# Tuning a nanobody against a VapC toxin

The starting design is a 118-residue nanobody set against a largely helical face of a type II toxin-antitoxin VapC family toxin from Candidatus Woesearchaeota.

Target sequence: MRYFFDTYALVEIAEGSLSYEKYLESDAVTLKDNLAELYYFLLKKYDDKTADFFLDKFSKIAVELPITFIAKAMIFKHNHTKTRFSYIDCLGYIYSLENKRIFLTGDRAFEGMENVELVR

Starting nanobody: QVQLQESGGGLVQAGGSLRLSCAASAALSDFGFMGWYRQAPGKERAAAAAAFDDGSTYAADSVKGRFTISRDNAKNTVYLQMNSLKPEDTAVYYCAAASRRSLGGFYWGQGTQVTVSS

Co-folded model of the target and the binder:
């Protein structure tokens, strides 16, 4: 199975969540934007050295967002204003759809959406 | 499967000391860092002190100068020396370690209770 790890998934994996253990050997990618959110979470909860460690660890699965996906992601956000998806949520979700990767998240805002595996 | 086993918790009077131990089932060199995290009643688990493989350490502001982290590589064990204990230090203390080699995050011990009475 090929996955996209959203920020929720990255946080759970970094914190050692058992419910995410089976995804650690998967073919997974994430965006640099998701890594920025992860870094800030770890900086606030822990410290900069812990945040540096996980940024370095996850940098090996970071991918570039093609410019052509920006318009698709922002149109998606515009059409889903009630759910209040962040910009980064929309970028990751559209990247996942376009690259045939399962969007892995625990954010209930994505429950019932196409191409989402919801794990809490 | 990495296993972490804490010991050394207990009841102590304010101003007293305790030394926590965490024995790892793997060589300490397998980890990028190891540390001690604590969860007080009704609060989230938070970092207390950590030791990184570059020799640097972290300590939360609330424990700086009072808690010292150290390691014994031959015994695969990390220690937390806790001095000048305060009632606010009452918590379950968890040993944790993060692997250098996988996408996996923290491995957690089961925790040891520290209770500081006034």
């Amino acid at each position: 199975m090929r996955y996209f790890f959203d920020t929720y998934a990255l946080v759970e994996i970094a914190e050692g969540s058992l419910s995410y253990e089976k995804y650690l050997e998967s073919d997974a990618v994430t965006l640099k934007d998701n890594l920025a959110e992860l870094y800030y979470f770890l900086l606030k909860k822990y410290d900069d050295k812990t945040a540096d460690f996980f940024l370095d660890k996850f940098s090996k699965i970071a991918v570039e967002l093609p410019i052509t996906f920006i318009a698709k992601a922002m149109i998606f956000k515009h059409n889903h204003t009630k759910t209040r998806f962040s910009y980064i949520d929309c970028l990751g979700y559209i990247y996942s759809l376009e690259n045939k990767r399962i969007f892995l998240t625990g954010d209930r805002a994505f429950e019932g959406m196409e191409n989402v595996e919801l794990v809490r | 499967q990495v296993q972490l086993q804490e010991s050394g918790g207990g009841l102590v009077q304010a101003g007293g000391s305790l030394r926590l131990s965490c024995a790892a089932s793997a060589a300490l060199s397998d980890f990028g860092f190891m540390g001690w995290y604590r969860q007080a009643p009704g609060k989230e688990r938070a970092a207390a002190a950590a030791a990184f493989d570059d020799g640097s350490t972290y300590a939360a502001d609330s424990v700086k100068g009072r808690f010292t982290i150290s390691r014994d590589n031959a015994k695969n064990t990390v220690y937390l020396q806790m001095n000048s204990l305060k009632p606010e230090d009452t918590a379950v203390y968890y040993c944790a370690a993060a692997s250098r080699r996988s996408l996996g995050g923290f491995y957690w011990g089961q925790g040891t209770q520290v209770t500081v009475s006034s």

Numbering is sequential along each chain, with no antibody scheme applied. All structures and outcomes here are computed, and none has been checked by experiment.

CDR3 makes much of the contact. The backbones of binder S99, S102 and G104 hydrogen-bond to target K57, while G105 and F106 pair with the main chain of target I13 and A14. Binder L103 rests on target F58, and the F106 ring lies among target E15, Y46, T50 and F54. Binder F33 and A98 meet target F53. In CDR2, F52 covers target K49 and T50, and Y58 leans on target D47. From the framework, Y37 meets target Y46 and W108 bonds to the backbone of target E15.

Each trial makes substitutions in the best design so far, the parent, and is compared with it.

## Trial 1: S99Y and S102T

S99Y and S102T, both in the binder's CDR3, greatly strengthen predicted binding. Both positions still hold target K57 through their backbones, and the one new contact is binder F52 reaching target F53. The bulkier side chains may steady the loop, but the contacts don't explain so large a gain or say which substitution matters. This design becomes the parent.

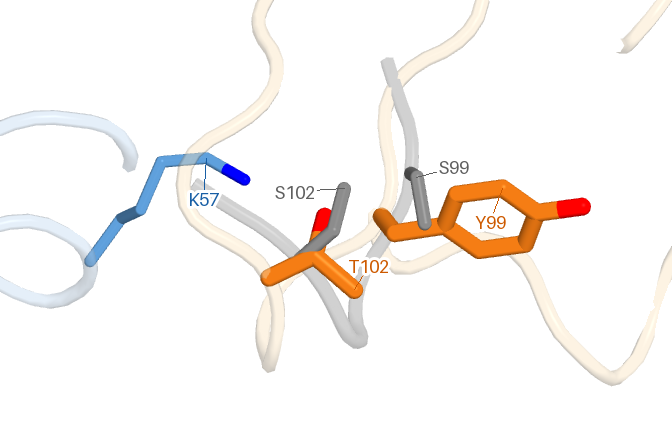
S99Y and S102T beside target K57, with old side chains in gray, new ones in orange and target residues in blue. Dashes in these pictures mark polar contacts in a single prediction; the text goes by what most predictions agree on, which may be fewer bonds.

## Trial 2: T57L and Y99R

I'd call T57L with Y99R a loser for predicted binding. Binder position 57, in CDR2, goes from no steady contact to just grazing target K49. R99 keeps the backbone bond to target K57, though a positive charge near that lysine may be unwelcome. The contacts show no clear cause, and the parent stays.

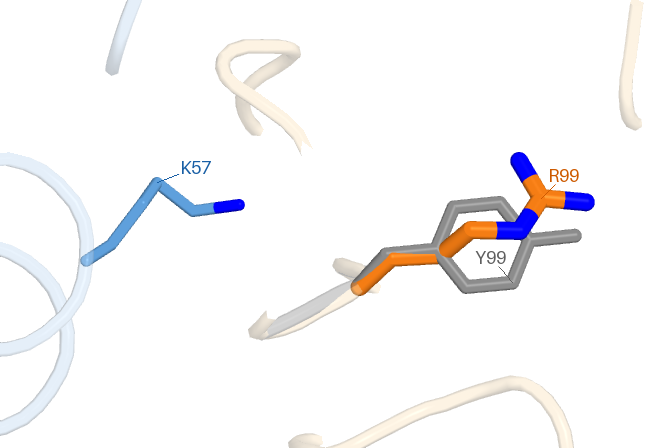
Y99R with target K57.

## Trial 3: Y58R and L103F

With Y58R and L103F included, the binder is expected to track the parent closely. R58 gives up target D47 for a salt bridge to D48, and binder D54 gains one to target K49. F103 keeps leucine's hold on target F58 and I61 and spreads to F5, I13 and L24, a hydrophobic patch suited to a ring. However, binder Y37 loses a hydrogen bond to target T50, T102 loses target K57, and F52 leaves target F53. Gains and losses may cancel, and neither substitution is kept.

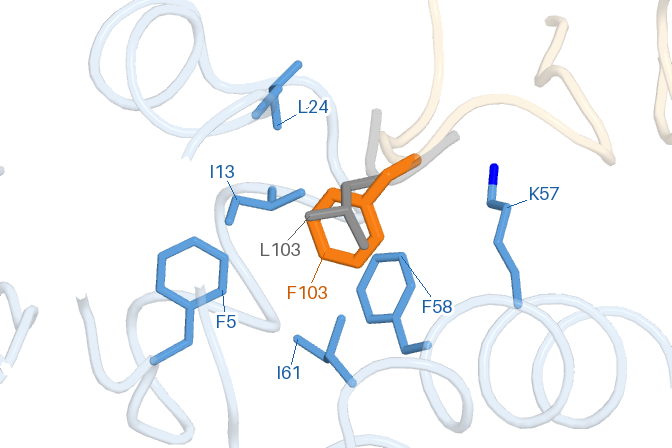
L103F among target F5, I13, L24, K57, F58 and I61.

## Trial 4: F52W and L103W

F52W in CDR2 and L103W in CDR3 sharply weaken predicted binding. The variant has no reliable placement, so there are no new contacts to read. In the parent, F52 lies against target K49 and F53, and L103 against target F58 and I61. Tryptophan might crowd either site, but I can't tell which.

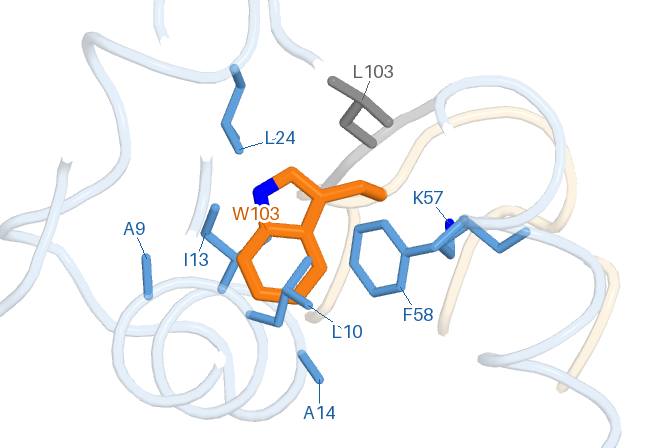
L103W laid onto the parent's pose, near target I13, A14, L24, K57 and F58.

## Trial 5: Y58K and Y99F

I'd call Y58K with Y99F neutral for predicted binding. K58 keeps tyrosine's contacts with target D47 and K49 and adds a salt bridge to D48. As with arginine, pairing with that acid brings no evident net gain. F99 retains the backbone bond to target K57, and the tyrosine hydroxyl appears dispensable. The parent stands.

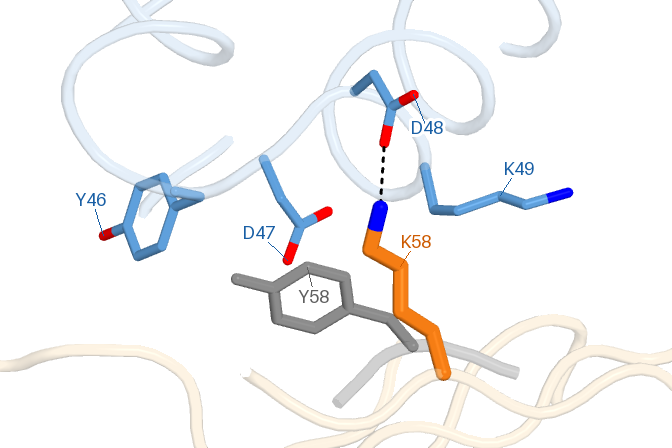
Y58K beside target Y46, D47, D48 and K49.

## Trial 6: A98Q and L103S

As long as A98Q and L103S are included, the binder is predicted to fall far below the parent. No dependable pose emerges. Glutamine brings polar bulk where alanine sits against target F53, and serine removes most of the side chain that covers target F58 and I61. Either could plausibly unseat CDR3.

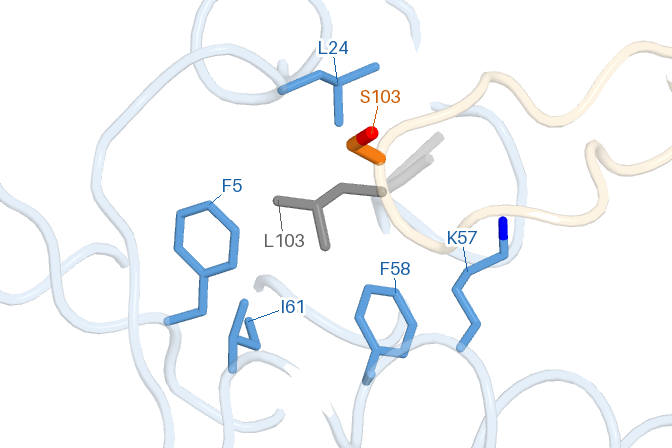
L103S laid onto the parent's pose, with target F5, L24, K57, F58 and I61.

## Trial 7: D30S and F33L

D30S and F33L, both in CDR1, greatly strengthen predicted binding. Position 30 has no steady contact before or after, and L33 meets target F53 just as phenylalanine did. Elsewhere, framework A47 gains target Y46, while binder Y37 loses its bond to target T50. The smaller leucine may let the nanobody settle better, though removing the aspartate's charge could also matter. Both substitutions carry forward into the new parent.

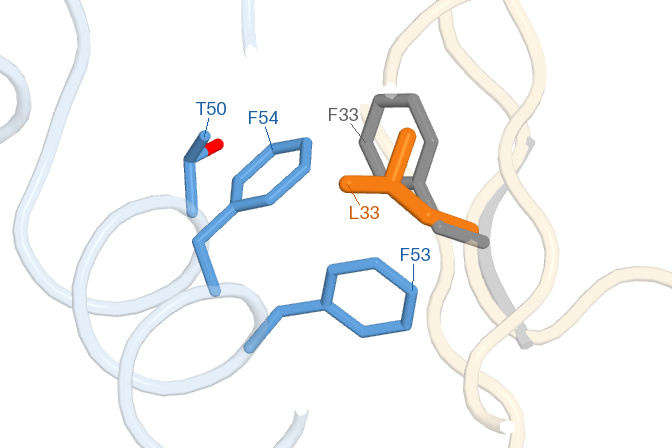
F33L against target T50, F53 and F54.

## Trial 8: Y58S and L103Y

I'd call Y58S with L103Y a heavy loser for predicted binding. S58 hydrogen-bonds to target D47 and T50, and Y103 adds target F5 to the parent's L24, F58 and I61. Locally that looks attractive, but the pose shifts. Binder Y37 moves from target Y46 to A14 and E15, and binder G105 and F106 lose their main-chain pairing with target I13 and A14. That pairing is probably worth more than the new contacts.

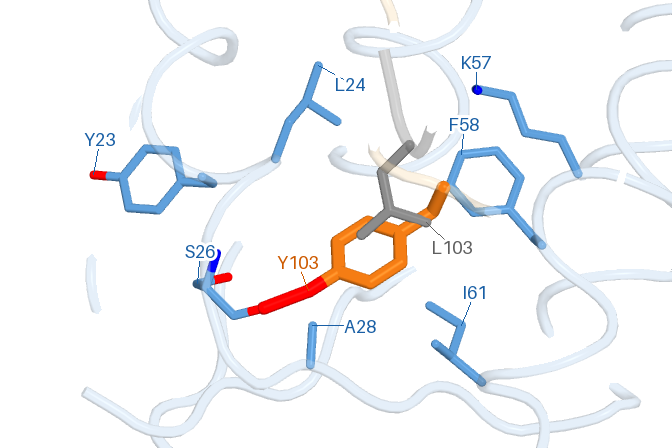
L103Y with target Y23, L24, S26, A28, K57, F58 and I61.

## Trial 9: L33F and L103I

With L33F and L103I included, the binder is expected to do far worse than the parent. F33 still meets target F53, while the beta-branched I103 trades target L24 for F5. Again the nanobody moves, breaking the pairing with target I13 and A14 and pulling binder Y37 off target Y46. Framework R45 finds the backbone of target G16, but framework E44 ends up near target E15, a likely repulsion.

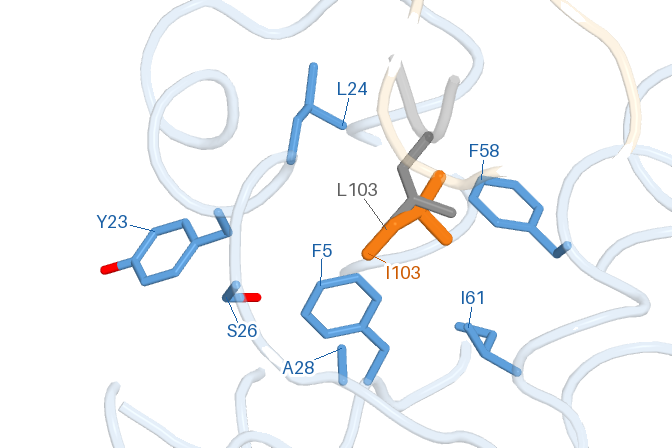
L103I with target F5, Y23, L24, S26, A28, F58 and I61.

## Trial 10: L33F and G105P

L33F in CDR1 and G105P in CDR3 sharply weaken predicted binding. The complex can't be placed with confidence. In the parent, G105 pairs its backbone with target I13. Proline has no amide hydrogen and restricts the chain's shape, so it is a natural suspect, although the restored phenylalanine may contribute.

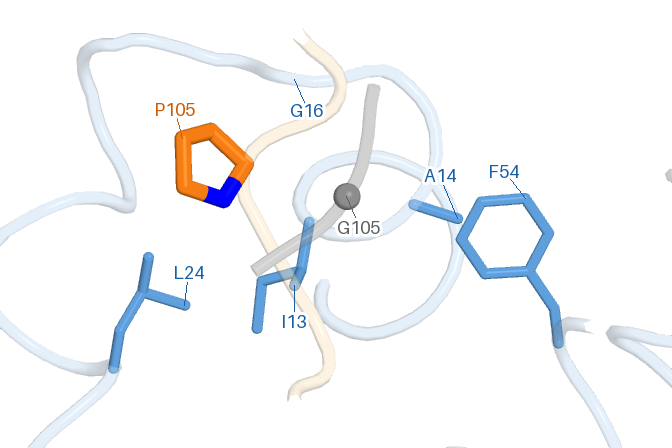
G105P laid onto the parent's pose, near target I13, A14, G16, L24 and F54.

## Trial 11: L33F and R101G

I'd call L33F with R101G a loser for predicted binding, by a wide margin. F33 stays on target F53. G101 bonds through its backbone to target D56, whereas arginine had no steady contact, and binder D54 gains a salt bridge to target K49. Yet the pose slips, again costing the I13 and A14 pairing on the target and binder Y37's contact with target Y46. L33F recurs in these poor results, but never alone, and trial 8 shifts similarly without it.

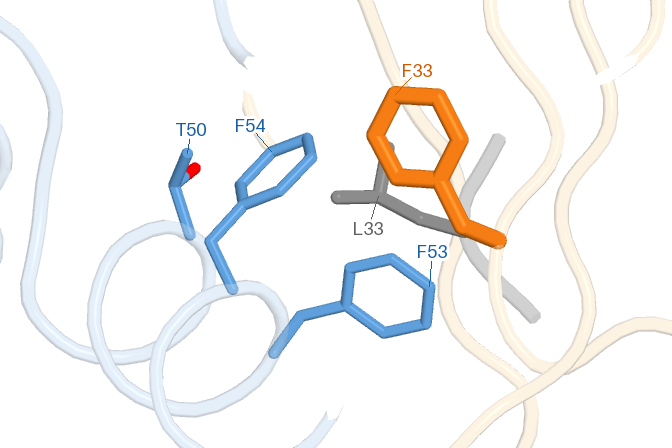
L33F beside target T50, F53 and F54.

## Trial 12: L103E and F106M

As long as L103E and F106M are included, the binder is predicted to underperform the parent. E103 keeps only target L24, leaving F58 and I61, as one might expect of a carboxylate on a hydrophobic patch. M106 preserves the backbone bond to target A14 and contact with E15 and F54, but no longer reaches Y46 or T50. Both losses could contribute.

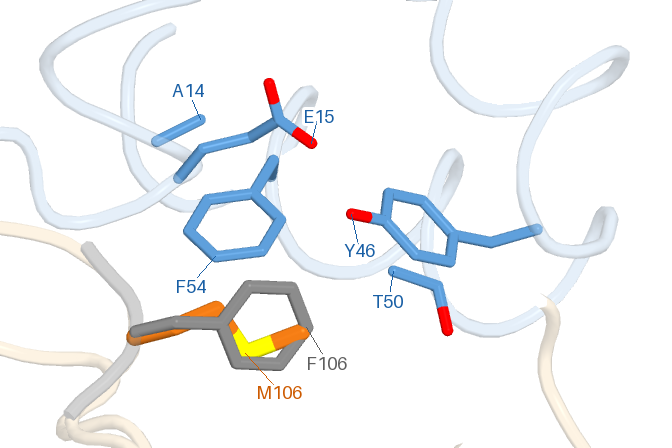
F106M among target A14, E15, Y46, T50 and F54.

## Trial 13: F52M and L103N

F52M in CDR2 and L103N in CDR3 greatly weaken predicted binding, leaving no trustworthy pose. A flexible chain replaces the flat ring spanning target K49, T50 and F53, and a short amide replaces the leucine on target L24, F58 and I61. Disturbing both hydrophobic contacts together may be too much.

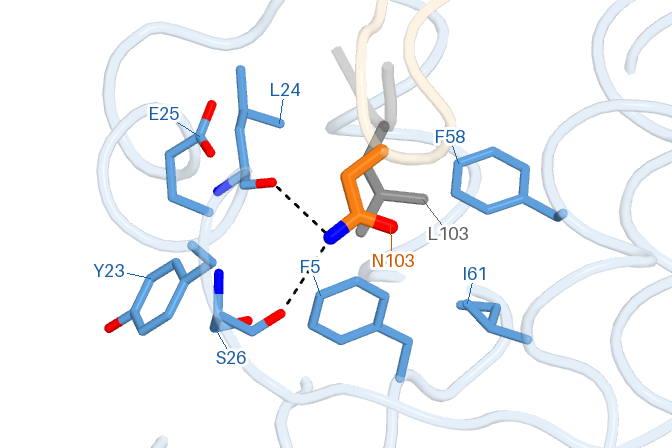
L103N with target F5, Y23, L24, E25, S26, F58 and I61.

## Trial 14: L103W and F106M

I'd call L103W with F106M a loser for predicted binding. Tryptophan does find room here, retaining target L24, F58 and I61, adding F5, and hydrogen-bonding to the L24 backbone. M106 again lets go of target Y46 and T50. Since very different residues at 103 give a similar decline alongside this methionine, I suspect the missing ring at 106.

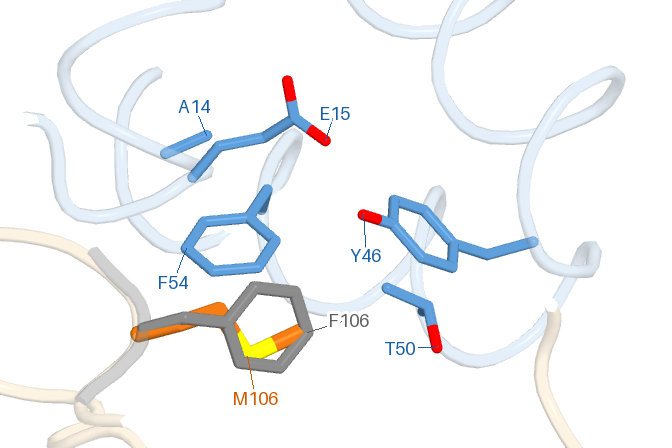
F106M with target A14, E15, Y46, T50 and F54.

## Trial 15: F52S and L103Q

With F52S and L103Q included, the binder is expected to trail the parent badly. Serine makes no steady contact where the ring covered target K49, T50 and F53. Q103 bonds to the backbone of target L24 and S26 but abandons F58 and I61. Binder A47 and F106 both lose target Y46, and F106 also loses target E15. The new hydrogen bonds, including binder R100's to target K57, apparently cannot replace that packing.

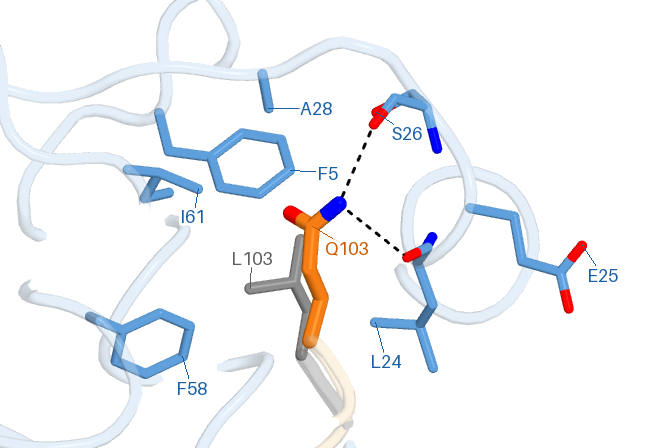
L103Q with target F5, L24, E25, S26, A28, F58 and I61.

## Trial 16: G32A and F52Y

G32A in CDR1 and F52Y in CDR2 sharply weaken predicted binding. Alanine firms up glycine's faint contact with target F53, and Y52 keeps target K49 and F53 but loses T50. Binder A47 and F106 again come away from target Y46. An extra methyl or hydroxyl may be enough to wedge a close-fitting surface apart, though the two can't be separated here.

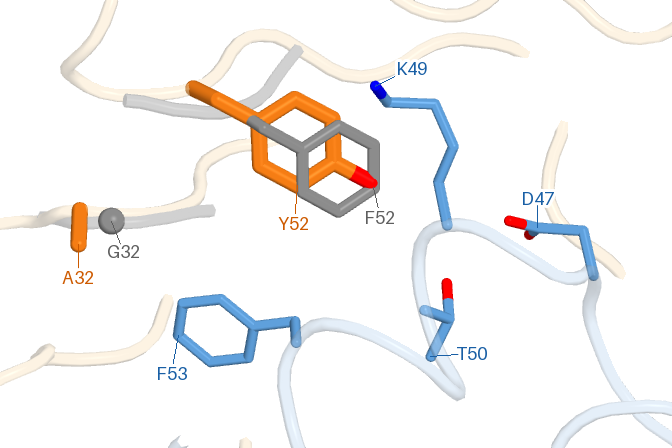
F52Y and G32A beside target D47, K49, T50 and F53.

## What this target wants from a binder

The best design overall comes from trial 7. It carries D30S, F33L, S99Y and S102T, and is predicted to bind far better than the start, with a confidently modelled interface.

Final nanobody: QVQLQESGGGLVQAGGSLRLSCAASAALSSFGLMGWYRQAPGKERAAAAAAFDDGSTYAADSVKGRFTISRDNAKNTVYLQMNSLKPEDTAVYYCAAAYRRTLGGFYWGQGTQVTVSS

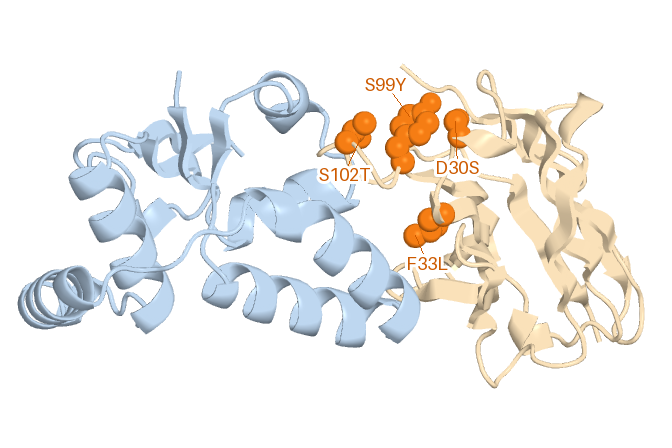
The final complex, with the target in pale blue, the binder in pale orange and side chains that differ from the start as orange spheres.

The predictions favor preserving the CDR3 backbone, with G105 and F106 paired to target I13 and A14, and positions 99, 102 and 104 bonded to target K57. They favor an aromatic residue at 99 with threonine at 102, and leucine at 33 with serine at 30, although each pair arrived together. Around target F53, the best design keeps binder G32 and A98 small, while R100 lies alongside and forms a salt bridge to target D56.

Three hydrophobic side chains appear to anchor the binder: F52 across target K49, T50 and F53; F106 among target E15, Y46, T50 and F54; and L103 on target L24, F58 and I61. Phenylalanine may also serve at 103. Binder position 58 seems to accept tyrosine or a long basic side chain near target D47 and D48.

Since every trial combines substitutions, individual preferences remain inferences. Still, the predictions argue against polar residues at 103, proline at 105 and replacing either F52 or F106. They also disfavor extra contacts that come at the cost of the main-chain pairing or the packing around target Y46.